# A helical minibinder against a MarR family regulator

The target is a DNA-binding transcriptional regulator of the MarR family, from Sphingomonadaceae. Its binding site is mostly helical, a surface of aromatic and aliphatic side chains with neighbouring charged residues and a loop.

Target sequence: MILASSREARDRPRDRERLARIMLRSRERRKHSFPSVTFGEPGWDMILQLYVAYCAGEVIDVSGLCGCTGVSKTTALRHLDRLAAQQLVERLDDSADGRRIFVQPSKTLLEQTEQWLDAASLSLDIESS

Starting minibinder, 63 residues: MRFTEEEKERAFERLKRRAERIFRRAMKRIDTDDSTPTTRMMRDGMDKDFTGVLYDRWLEANR

A model of the two together, with the target as the first chain:
Amino acid sequence: MILASSREARDRPRDRERLARIMLRSRERRKHSFPSVTFGEPGWDMILQLYVAYCAGEVIDVSGLCGCTGVSKTTALRHLDRLAAQQLVERLDDSADGRRIFVQPSKTLLEQTEQWLDAASLSLDIESS
Amino acid sequence: MRFTEEEKERAFERLKRRAERIFRRAMKRIDTDDSTPTTRMMRDGMDKDFTGVLYDRWLEANR
């Protein structure tokens, strides 16, 4: 912990997860309110989903991650492939027979996501005061 | 209270411009190259999510 004596440094991991969850819930509400309007970037949606799962100590398989995006499976897979090609995510076989493929964020993706969430959280706090 | 669809659309467009300002400030806090496809994807997603959060707050504040 870089700022162990600061309340903001102590609360930052909790604030990151909370904001990611708020953004995902807000996205779902807007899909119901405006079904013909696209309210996100599928790649960023996947990043948020992976981050929340990481914070909860949970795993997501390829089918589950793609199904959360609200776009076709083919489109979702294209975005996942792009993230994997940039070494931001890793695909892991569940077993030797490959019946399920899990996805996890790389260390690089986690660090970048945390930077974005920290900057966003501070900016939203300023806007609400 | 209930808003007409036109009122919701106008509020959303106003909040979109506000969210763009928030995103610009967030970018100043991130030491990364804006020109990469990954950075642009994250920027676009964050901008839309900021709009969504502000819109949800506007709905809550007005009922």

All structures and changes in binding described here are computed from predicted interfaces, not measured. Each trial makes substitutions in the parent sequence, the best binder up to that point.

## The target loop and the helical face around Trp116

Trial 1 makes Lys48→Arg and Arg57→Lys in the binder's second helix. Lys48 grazes target Arg30 and loop residues Phe39 to Glu41, while Arg57 brushes target Leu124 and Ser128. Applied to the parent sequence, the pair is predicted to disfavor binding. The variant has no reliable pose, so contacts cannot explain the cost of these charge-preserving changes.

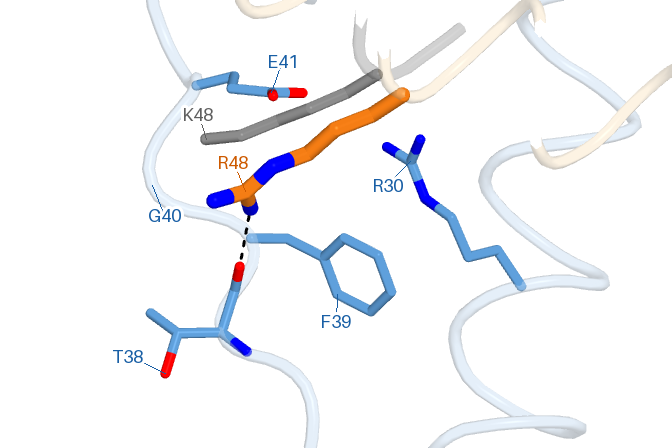
Lys48→Arg near target Arg30, Phe39 and Glu41, with the old side chain gray, the new one orange and target residues blue. Throughout, dashed lines are the polar contacts of just the one model drawn; the text follows the consensus of the predictions, so the two can differ.

Trial 2 combines Arg29→Ile and Ile30→Leu in the first helix with Tyr55→Leu in the second. Binder Arg29 has no steady partner, Ile30 rests against target Gln115 and Ala119, and Tyr55 meets target Phe34. Assessed computationally, this binder outperforms the parent sequence, and all three substitutions are kept. Ile29 now covers target Ala119 and Leu122, Leu30 adds target Trp116, and Leu55 stays with Phe34. Binder Arg21 gains a salt bridge to target Glu127, although binder Phe23 leaves Trp116. Better coverage of a nonpolar face is a plausible reason for the joint gain.

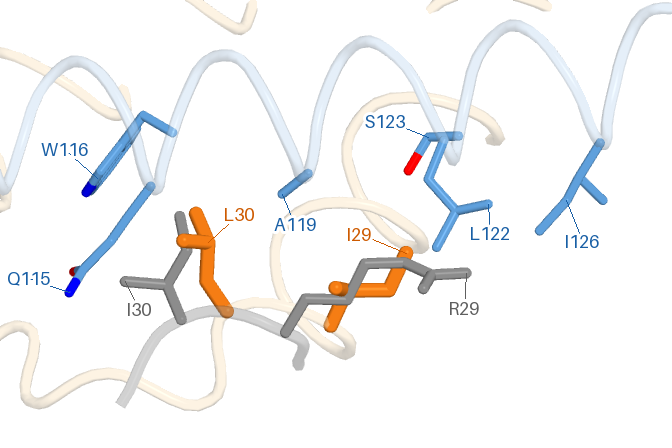
Ile30→Leu and Arg29→Ile beside target Gln115, Trp116, Ala119 and Leu122.

Trial 3 makes Lys8→Leu, Phe12→Tyr and Ile29→Tyr along the first helix. Lys8 touches target Phe34, Phe12 target Phe39, and Ile29 target Ala119 and Leu122. The set is a predicted loss for binding. Leu8 and Tyr29 keep their partners, whereas Tyr12 moves from Phe39 to Phe34. Tyrosine hydroxyls may suit these nonpolar surroundings poorly.

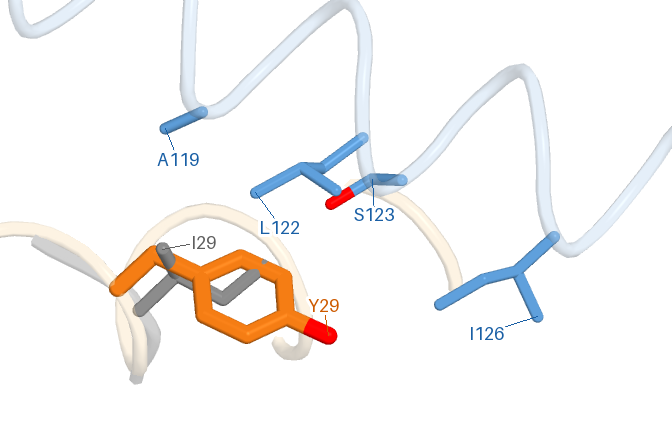
Ile29→Tyr with target Ala119, Leu122, Ser123 and Ile126.

Trial 4 pairs Ile22→Leu with Met27→Phe, also in the first helix. Binder Ile22 lies against target Ser123, Leu124 and Glu127, and Met27 against target Trp116. Here is what the pair does: it greatly lowers predicted affinity. No dependable pose emerges. Altered branching, or a rigid ring replacing flexible methionine, could keep the helix from seating.

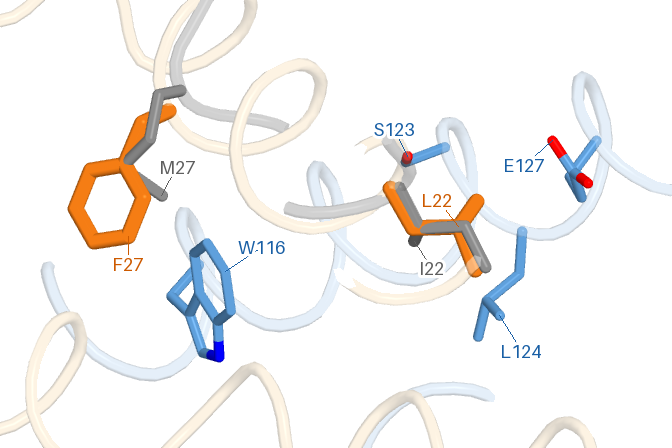
Ile22→Leu and Met27→Phe with target Trp116, Ser123, Leu124 and Glu127.

## The arginine cluster and the contacts flanking it

Trial 5 brings Ala26→Asn to the first helix, and Asp49→Gln and Asp56→Trp to the second. Ala26 has a backbone hydrogen bond with target Ser123. Asp49 forms salt bridges with target Arg27 and Arg30, hydrogen-bonds to Trp44 and touches Met23; Asp56 pairs with target Arg29. Where these substitutions are made, modelled affinity falls steeply. The binder cannot be placed with confidence, perhaps because both carboxylates facing the arginines are gone.

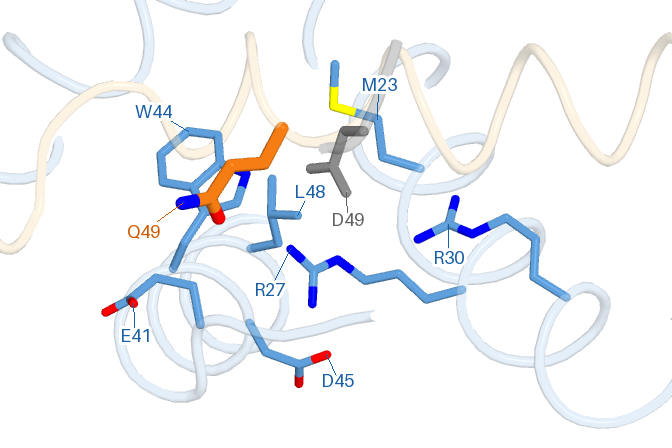
Asp49→Gln, laid onto the parent's pose, with target Arg27, Arg30 and Trp44.

Trial 6 joins Met27→Phe to Thr38→Ala and Met42→Pro, both early in the second helix. Met27 touches target Trp116, Thr38 hydrogen-bonds to target Gln86 and contacts Leu88, and Met42 nestles among target Trp44, Ile47, Gln112 and Trp116. Introduce all three and the result is a large decline in computed binding. No pose is trustworthy. Proline may distort the helix, and alanine lacks threonine's hydroxyl, but the effects cannot be separated.

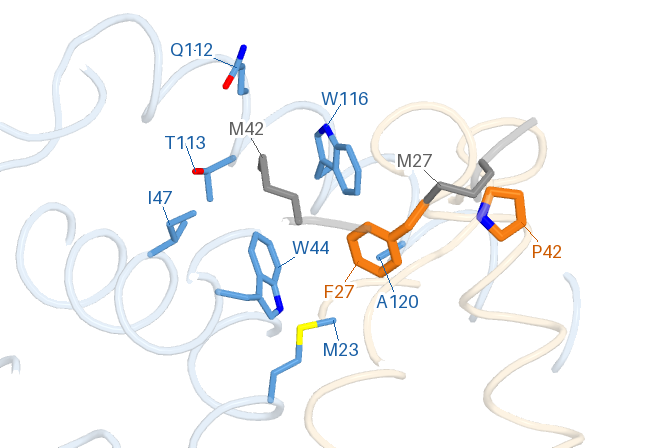
Met42→Pro and Met27→Phe, laid onto the parent's pose, with target Trp44, Ile47 and Trp116.

Trial 7 makes Lys48→Tyr and Gly52→Arg in the second helix. Lys48 lies on target Gly40, and Gly52 skims target Ser26 and Arg30. Applied to the parent sequence, the pair disfavors binding in the model. Tyr48 hydrogen-bonds to the backbone of Ser26 and touches Arg30, while Arg52 meets Ser26 and approaches target Arg29. Binder Thr38 and Arg43 lose contacts. Those losses and repulsion between the arginines probably outweigh the new bond.

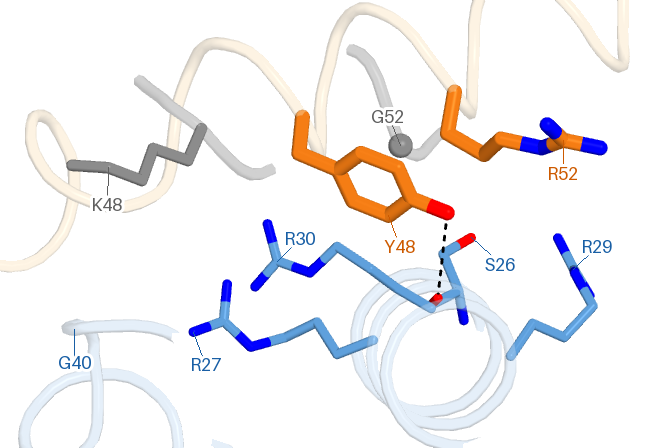
Lys48→Tyr and Gly52→Arg near target Ser26, Arg29, Arg30 and Gly40.

Trial 8 combines Phe12→Tyr with Asp44→Asn. Phe12 sits against target Phe39, and Asp44, in the second helix, only just reaches target Glu41. On assessment, the binder is predicted to underperform the parent sequence. Asn44 remains marginal, and Tyr12 has no steady partner. Both variants carrying Tyr12 lose the Phe39 contact, suggesting that an unsubstituted ring fits better.

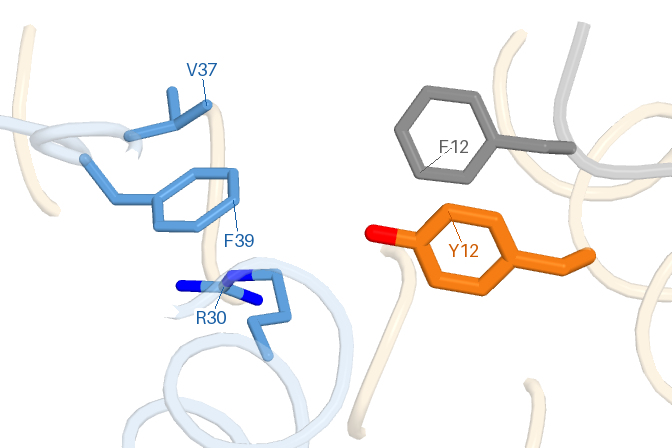
Phe12→Tyr with target Arg30, Val37 and Phe39.

## The rim of the site

Trial 9 makes Arg18→Asn and Asp44→Pro. Arg18, in the first helix, forms a salt bridge with target Glu127; Asp44 grazes target Glu41. The pair is a heavy loss for predicted binding. The placement becomes uncertain, plausibly because an ion pair is removed from one helix while proline strains the other.

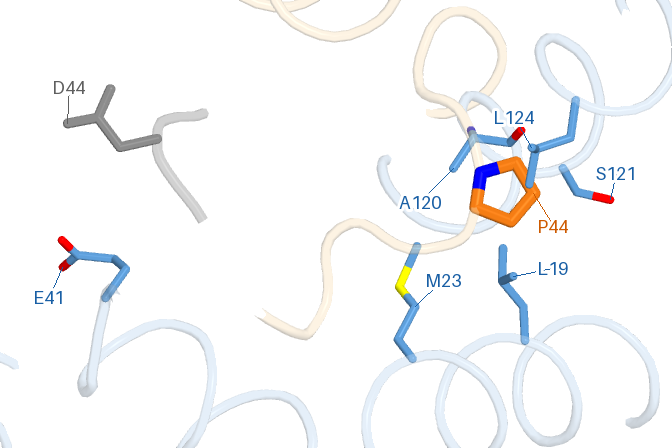
Asp44→Pro, laid onto the parent's pose, with target Met23, Glu41 and Leu124.

Trial 10 tests Lys8→Glu with Arg57→Lys. Lys8 leans on target Phe34, and Arg57 lightly touches target Leu124 and Ser128. Their effect is to leave predicted affinity about unchanged, and the parent sequence stays. Neither new side chain holds a steady contact, while binder Asp44 settles against target Glu41. The old contacts appear to contribute little here, unless opposing effects cancel.

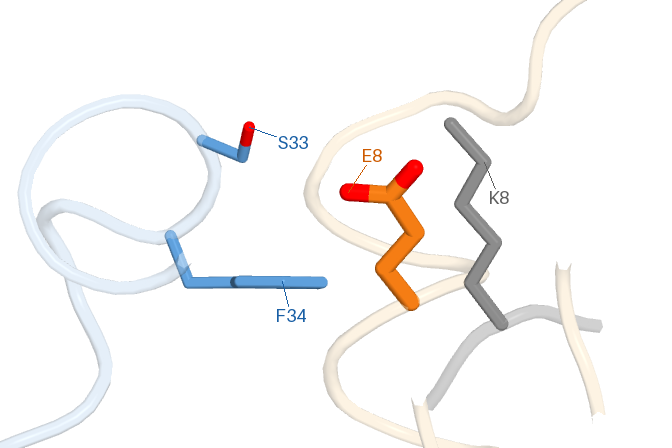
Lys8→Glu beside target Ser33 and Phe34.

Trial 11 makes Pro37→Arg alone, early in the second helix, where proline brushes target Gln86. With this substitution, expected affinity drops sharply. Arg37 rests on Gln86 but comes close to target Arg82, and binder Ala26 loses its backbone hydrogen bond with target Ser123. Charge repulsion is a likely cause, and proline may also help shape the start of the helix.

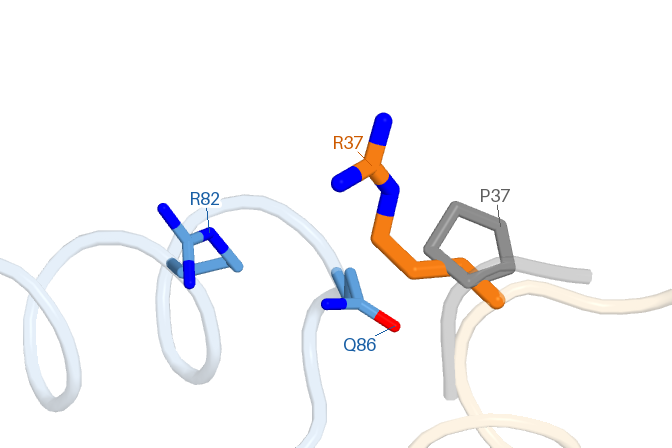
Pro37→Arg with target Arg82 and Gln86.

Trial 12 pairs Glu9→Asp, in the first helix, with Arg57→Phe. Both old residues make only glancing contact, Glu9 with target Ser36 and Arg57 with target Leu124 and Ser128. Introducing the pair brings a large decline in modelled binding. No reliable pose is found, and such faint original contacts do not explain the result.

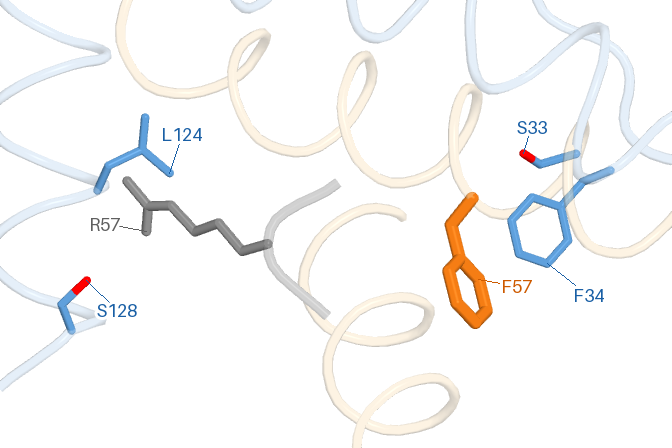
Arg57→Phe, laid onto the parent's pose, with target Ser33, Phe34, Leu124 and Ser128.

## The central surface around target Trp44 and Ala119

Trial 13 makes Thr38→Asn, Asp49→Glu and Leu55→Phe along the second helix. Thr38 engages target Gln86 and Leu88; Asp49 engages target Met23, Arg27, Arg30 and Trp44; Leu55 touches target Phe34. Applied to the parent sequence, the set strongly disfavors predicted binding. The pose is unresolved. Glutamate preserves the charge, so the polar network may depend on side-chain length, though either companion substitution could be responsible.

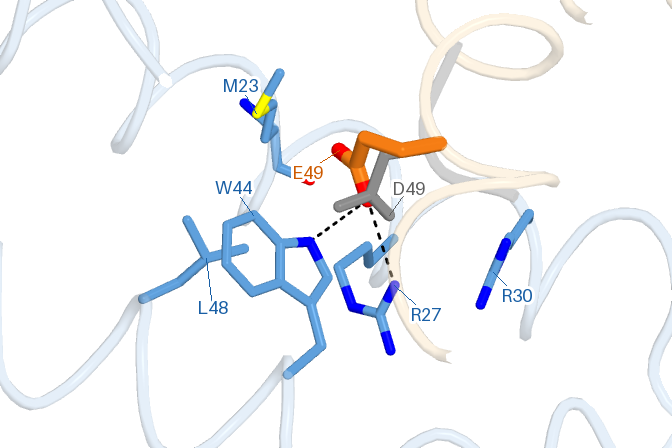
Asp49→Glu among target Met23, Arg27, Arg30 and Trp44.

Trial 14 makes Met46→Leu and Val53→Ile in the same helix. Met46 contacts target Trp44, Trp116 and Ala120, and Val53 contacts target Ile22 and Leu124. Assessed in the model, the binder outperforms the parent sequence, and both substitutions are carried forward. Leu46 exchanges Trp44 for target Met23, and Ile53 exchanges Leu124 for that same methionine. Both positions remain hydrophobic, so the benefit probably comes from a better match of shape.

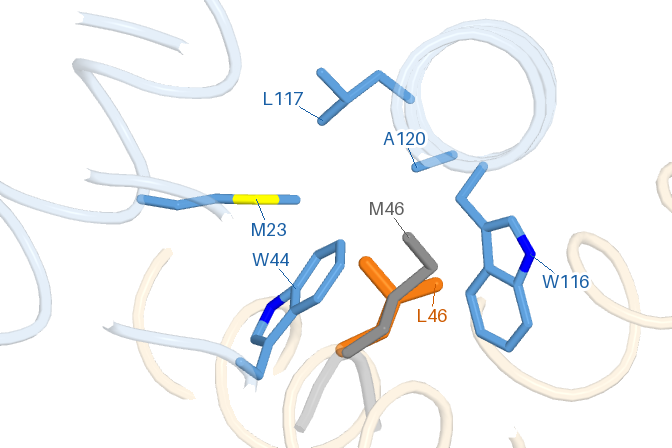
Met46→Leu with target Met23, Trp44, Trp116 and Ala120.

Trial 15 combines Ile22→Thr, Met42→Ile and Gly45→Arg. Binder Ile22 lies along target Ser123, Leu124 and Glu127, with a backbone hydrogen bond to Ser123. Met42 touches target Trp44, Ile47 and Trp116, and Gly45, one turn on, skims target Arg27, Glu41 and Trp44. Together they greatly lower computed affinity. No convincing pose remains. Arginine may lack room where glycine sat, while the other changes could weaken nonpolar packing.

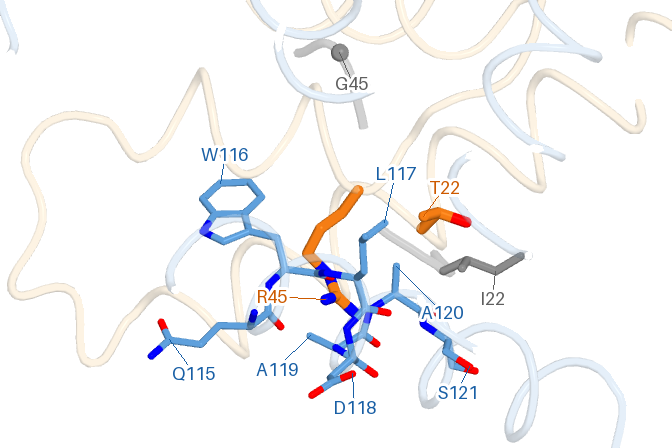
Ile22→Thr and Gly45→Arg, laid onto the parent's pose, with target Trp116, Ala119 and Ala120.

Trial 16 makes Thr38→Ser and Lys48→Trp. Thr38 hydrogen-bonds to target Gln86 and touches Leu88, while Lys48 rests on target Gly40. Where the pair is introduced, predicted affinity falls. Trp48 gains a backbone hydrogen bond with target Arg30 and meets Phe39, but Ser38 keeps only faint contacts, and binder Met42 leaves target Ile47. Threonine's methyl group may be needed both for packing and to orient the hydroxyl.

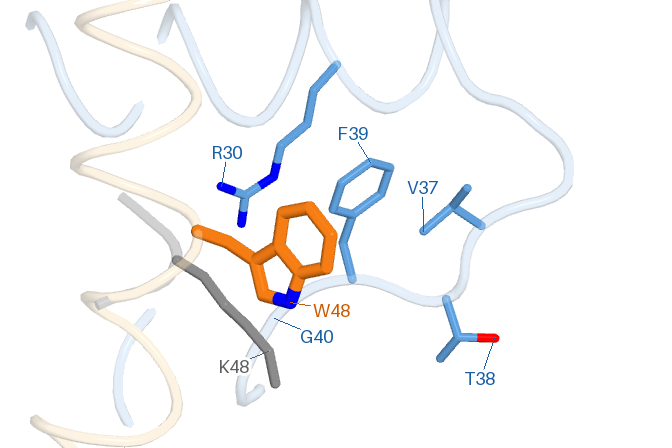
Lys48→Trp beside target Arg30, Phe39 and Gly40.

Trial 17 makes Ala26→Leu and Ile29→Tyr in the first helix. Ala26 has its backbone hydrogen bond with target Ser123, and Ile29 covers target Ala119, Leu122 and Ser123. With both substitutions, modelled affinity drops steeply. Leu26 reaches Ala119, Tyr29 retains only Leu122, and binder Ile22 and Arg25 lose hydrogen bonds to Ser123. The added bulk may wedge the two helical surfaces apart.

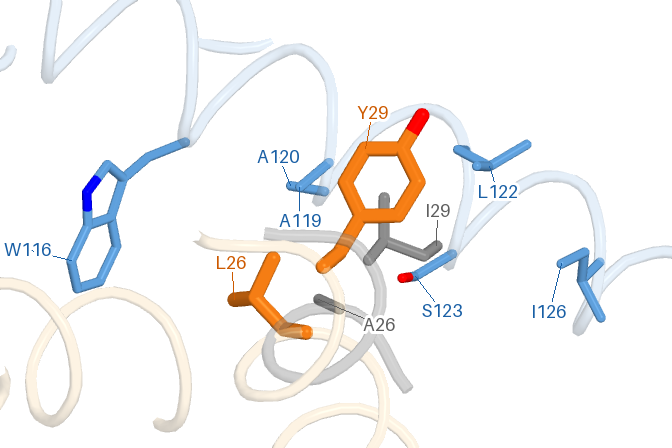
Ile29→Tyr and Ala26→Leu with target Ala119, Leu122 and Ser123.

## The two ends of the binder's first helix

Trial 18 makes Glu9→Leu alone, at a position with no steady target contact in the parent sequence. Introduce it and predicted binding improves, so it is kept. Leu9 settles against target Phe34, and binder Glu5 gains contacts with target Phe34, Pro35 and the backbone of Ser36. Further along, binder Arg21 loses its salt bridge and Ile22 some of its contacts. A nonpolar side chain probably suits the aromatic ring better than a carboxylate does.

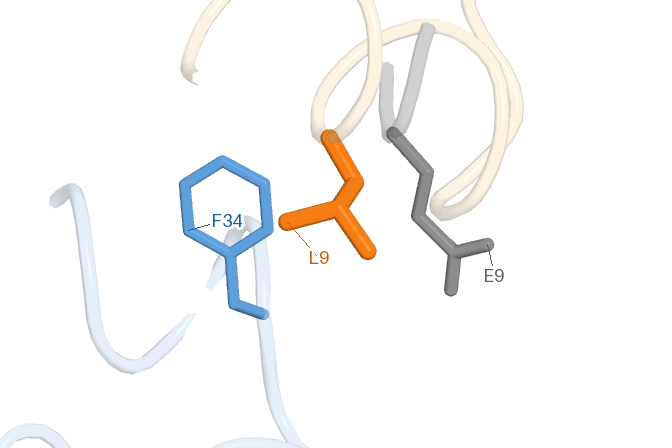
Glu9→Leu next to target Phe34.

Trial 19 pairs Phe23→Val with Thr32→Ile, in the loop after the first helix. Phe23 touches target Trp116 and Ala119, and Thr32 also meets Trp116. Applied to the parent sequence, the pair is predicted to favor binding, and both are retained. Val23 merely brushes target Ser123, whereas Ile32 covers target Gln115 and Trp116. Binder Lys8, Phe12 and Ala26 gain contacts as Glu5 loses its own. Removing the ring may let the helix settle while isoleucine supplies nonpolar surface, but neither effect is isolated.

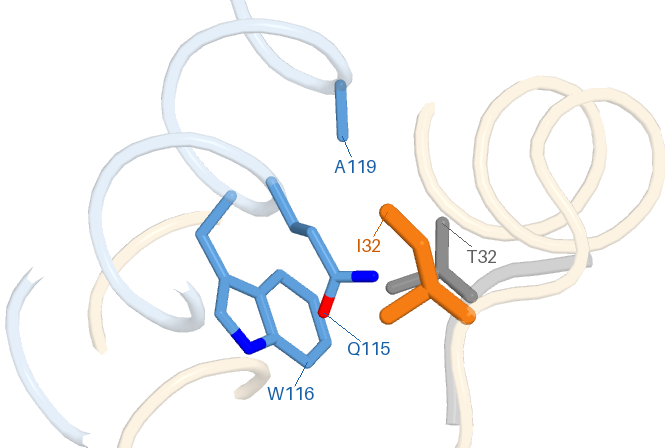
Thr32→Ile with target Gln115, Trp116 and Ala119.

## The whole interface

The best design carries Glu9→Leu, Phe23→Val, Arg29→Ile, Ile30→Leu, Thr32→Ile, Met46→Leu, Val53→Ile and Tyr55→Leu. It is predicted to bind far better than the starting design, and its interface is modelled with confidence.

Final sequence: MRFTEEEKLRAFERLKRRAERIVRRAMKILDIDDSTPTTRMMRDGLDKDFTGILLDRWLEANR

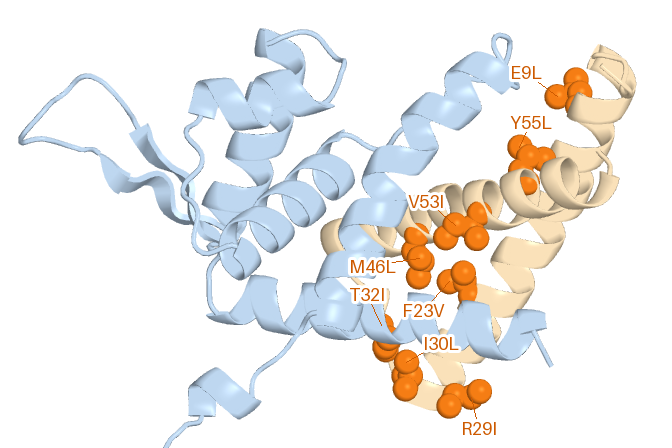
The final complex, target pale blue and binder pale orange, with side chains that differ from the start as orange spheres.

The predictions favor medium-sized nonpolar side chains across the target surface formed by Trp44 and the helix from Trp116 to Glu127. The binder supplies these through Ile22, Met27, Ile29, Leu30, Ile32, Met41, Met42, Leu46 and Ile53, with a small alanine at position 26. The target loop around Phe34 and Phe39 likewise takes nonpolar partners, binder Phe12, Leu55 and Leu59. Leucine at binder position 9 is the only gain isolated by a single substitution, although its Phe34 contact does not persist in the final model.

Around this core, the favored designs keep specific polar pairs: binder Asp49 with target Arg27, Arg30 and Trp44, Asp56 with target Arg29, Arg18 with target Glu127, Lys48 with target Gly40 and Glu41, and Thr38 with target Gln86.

The predictions disfavor arginine near the target's arginines (binder positions 37 and 52), proline within the second helix, larger side chains at 26, aromatic rings at 27, 29 and 48, and tyrosine at 12. Apart from Pro37→Arg, these cautions rest on combined substitutions and remain inferences about any one position.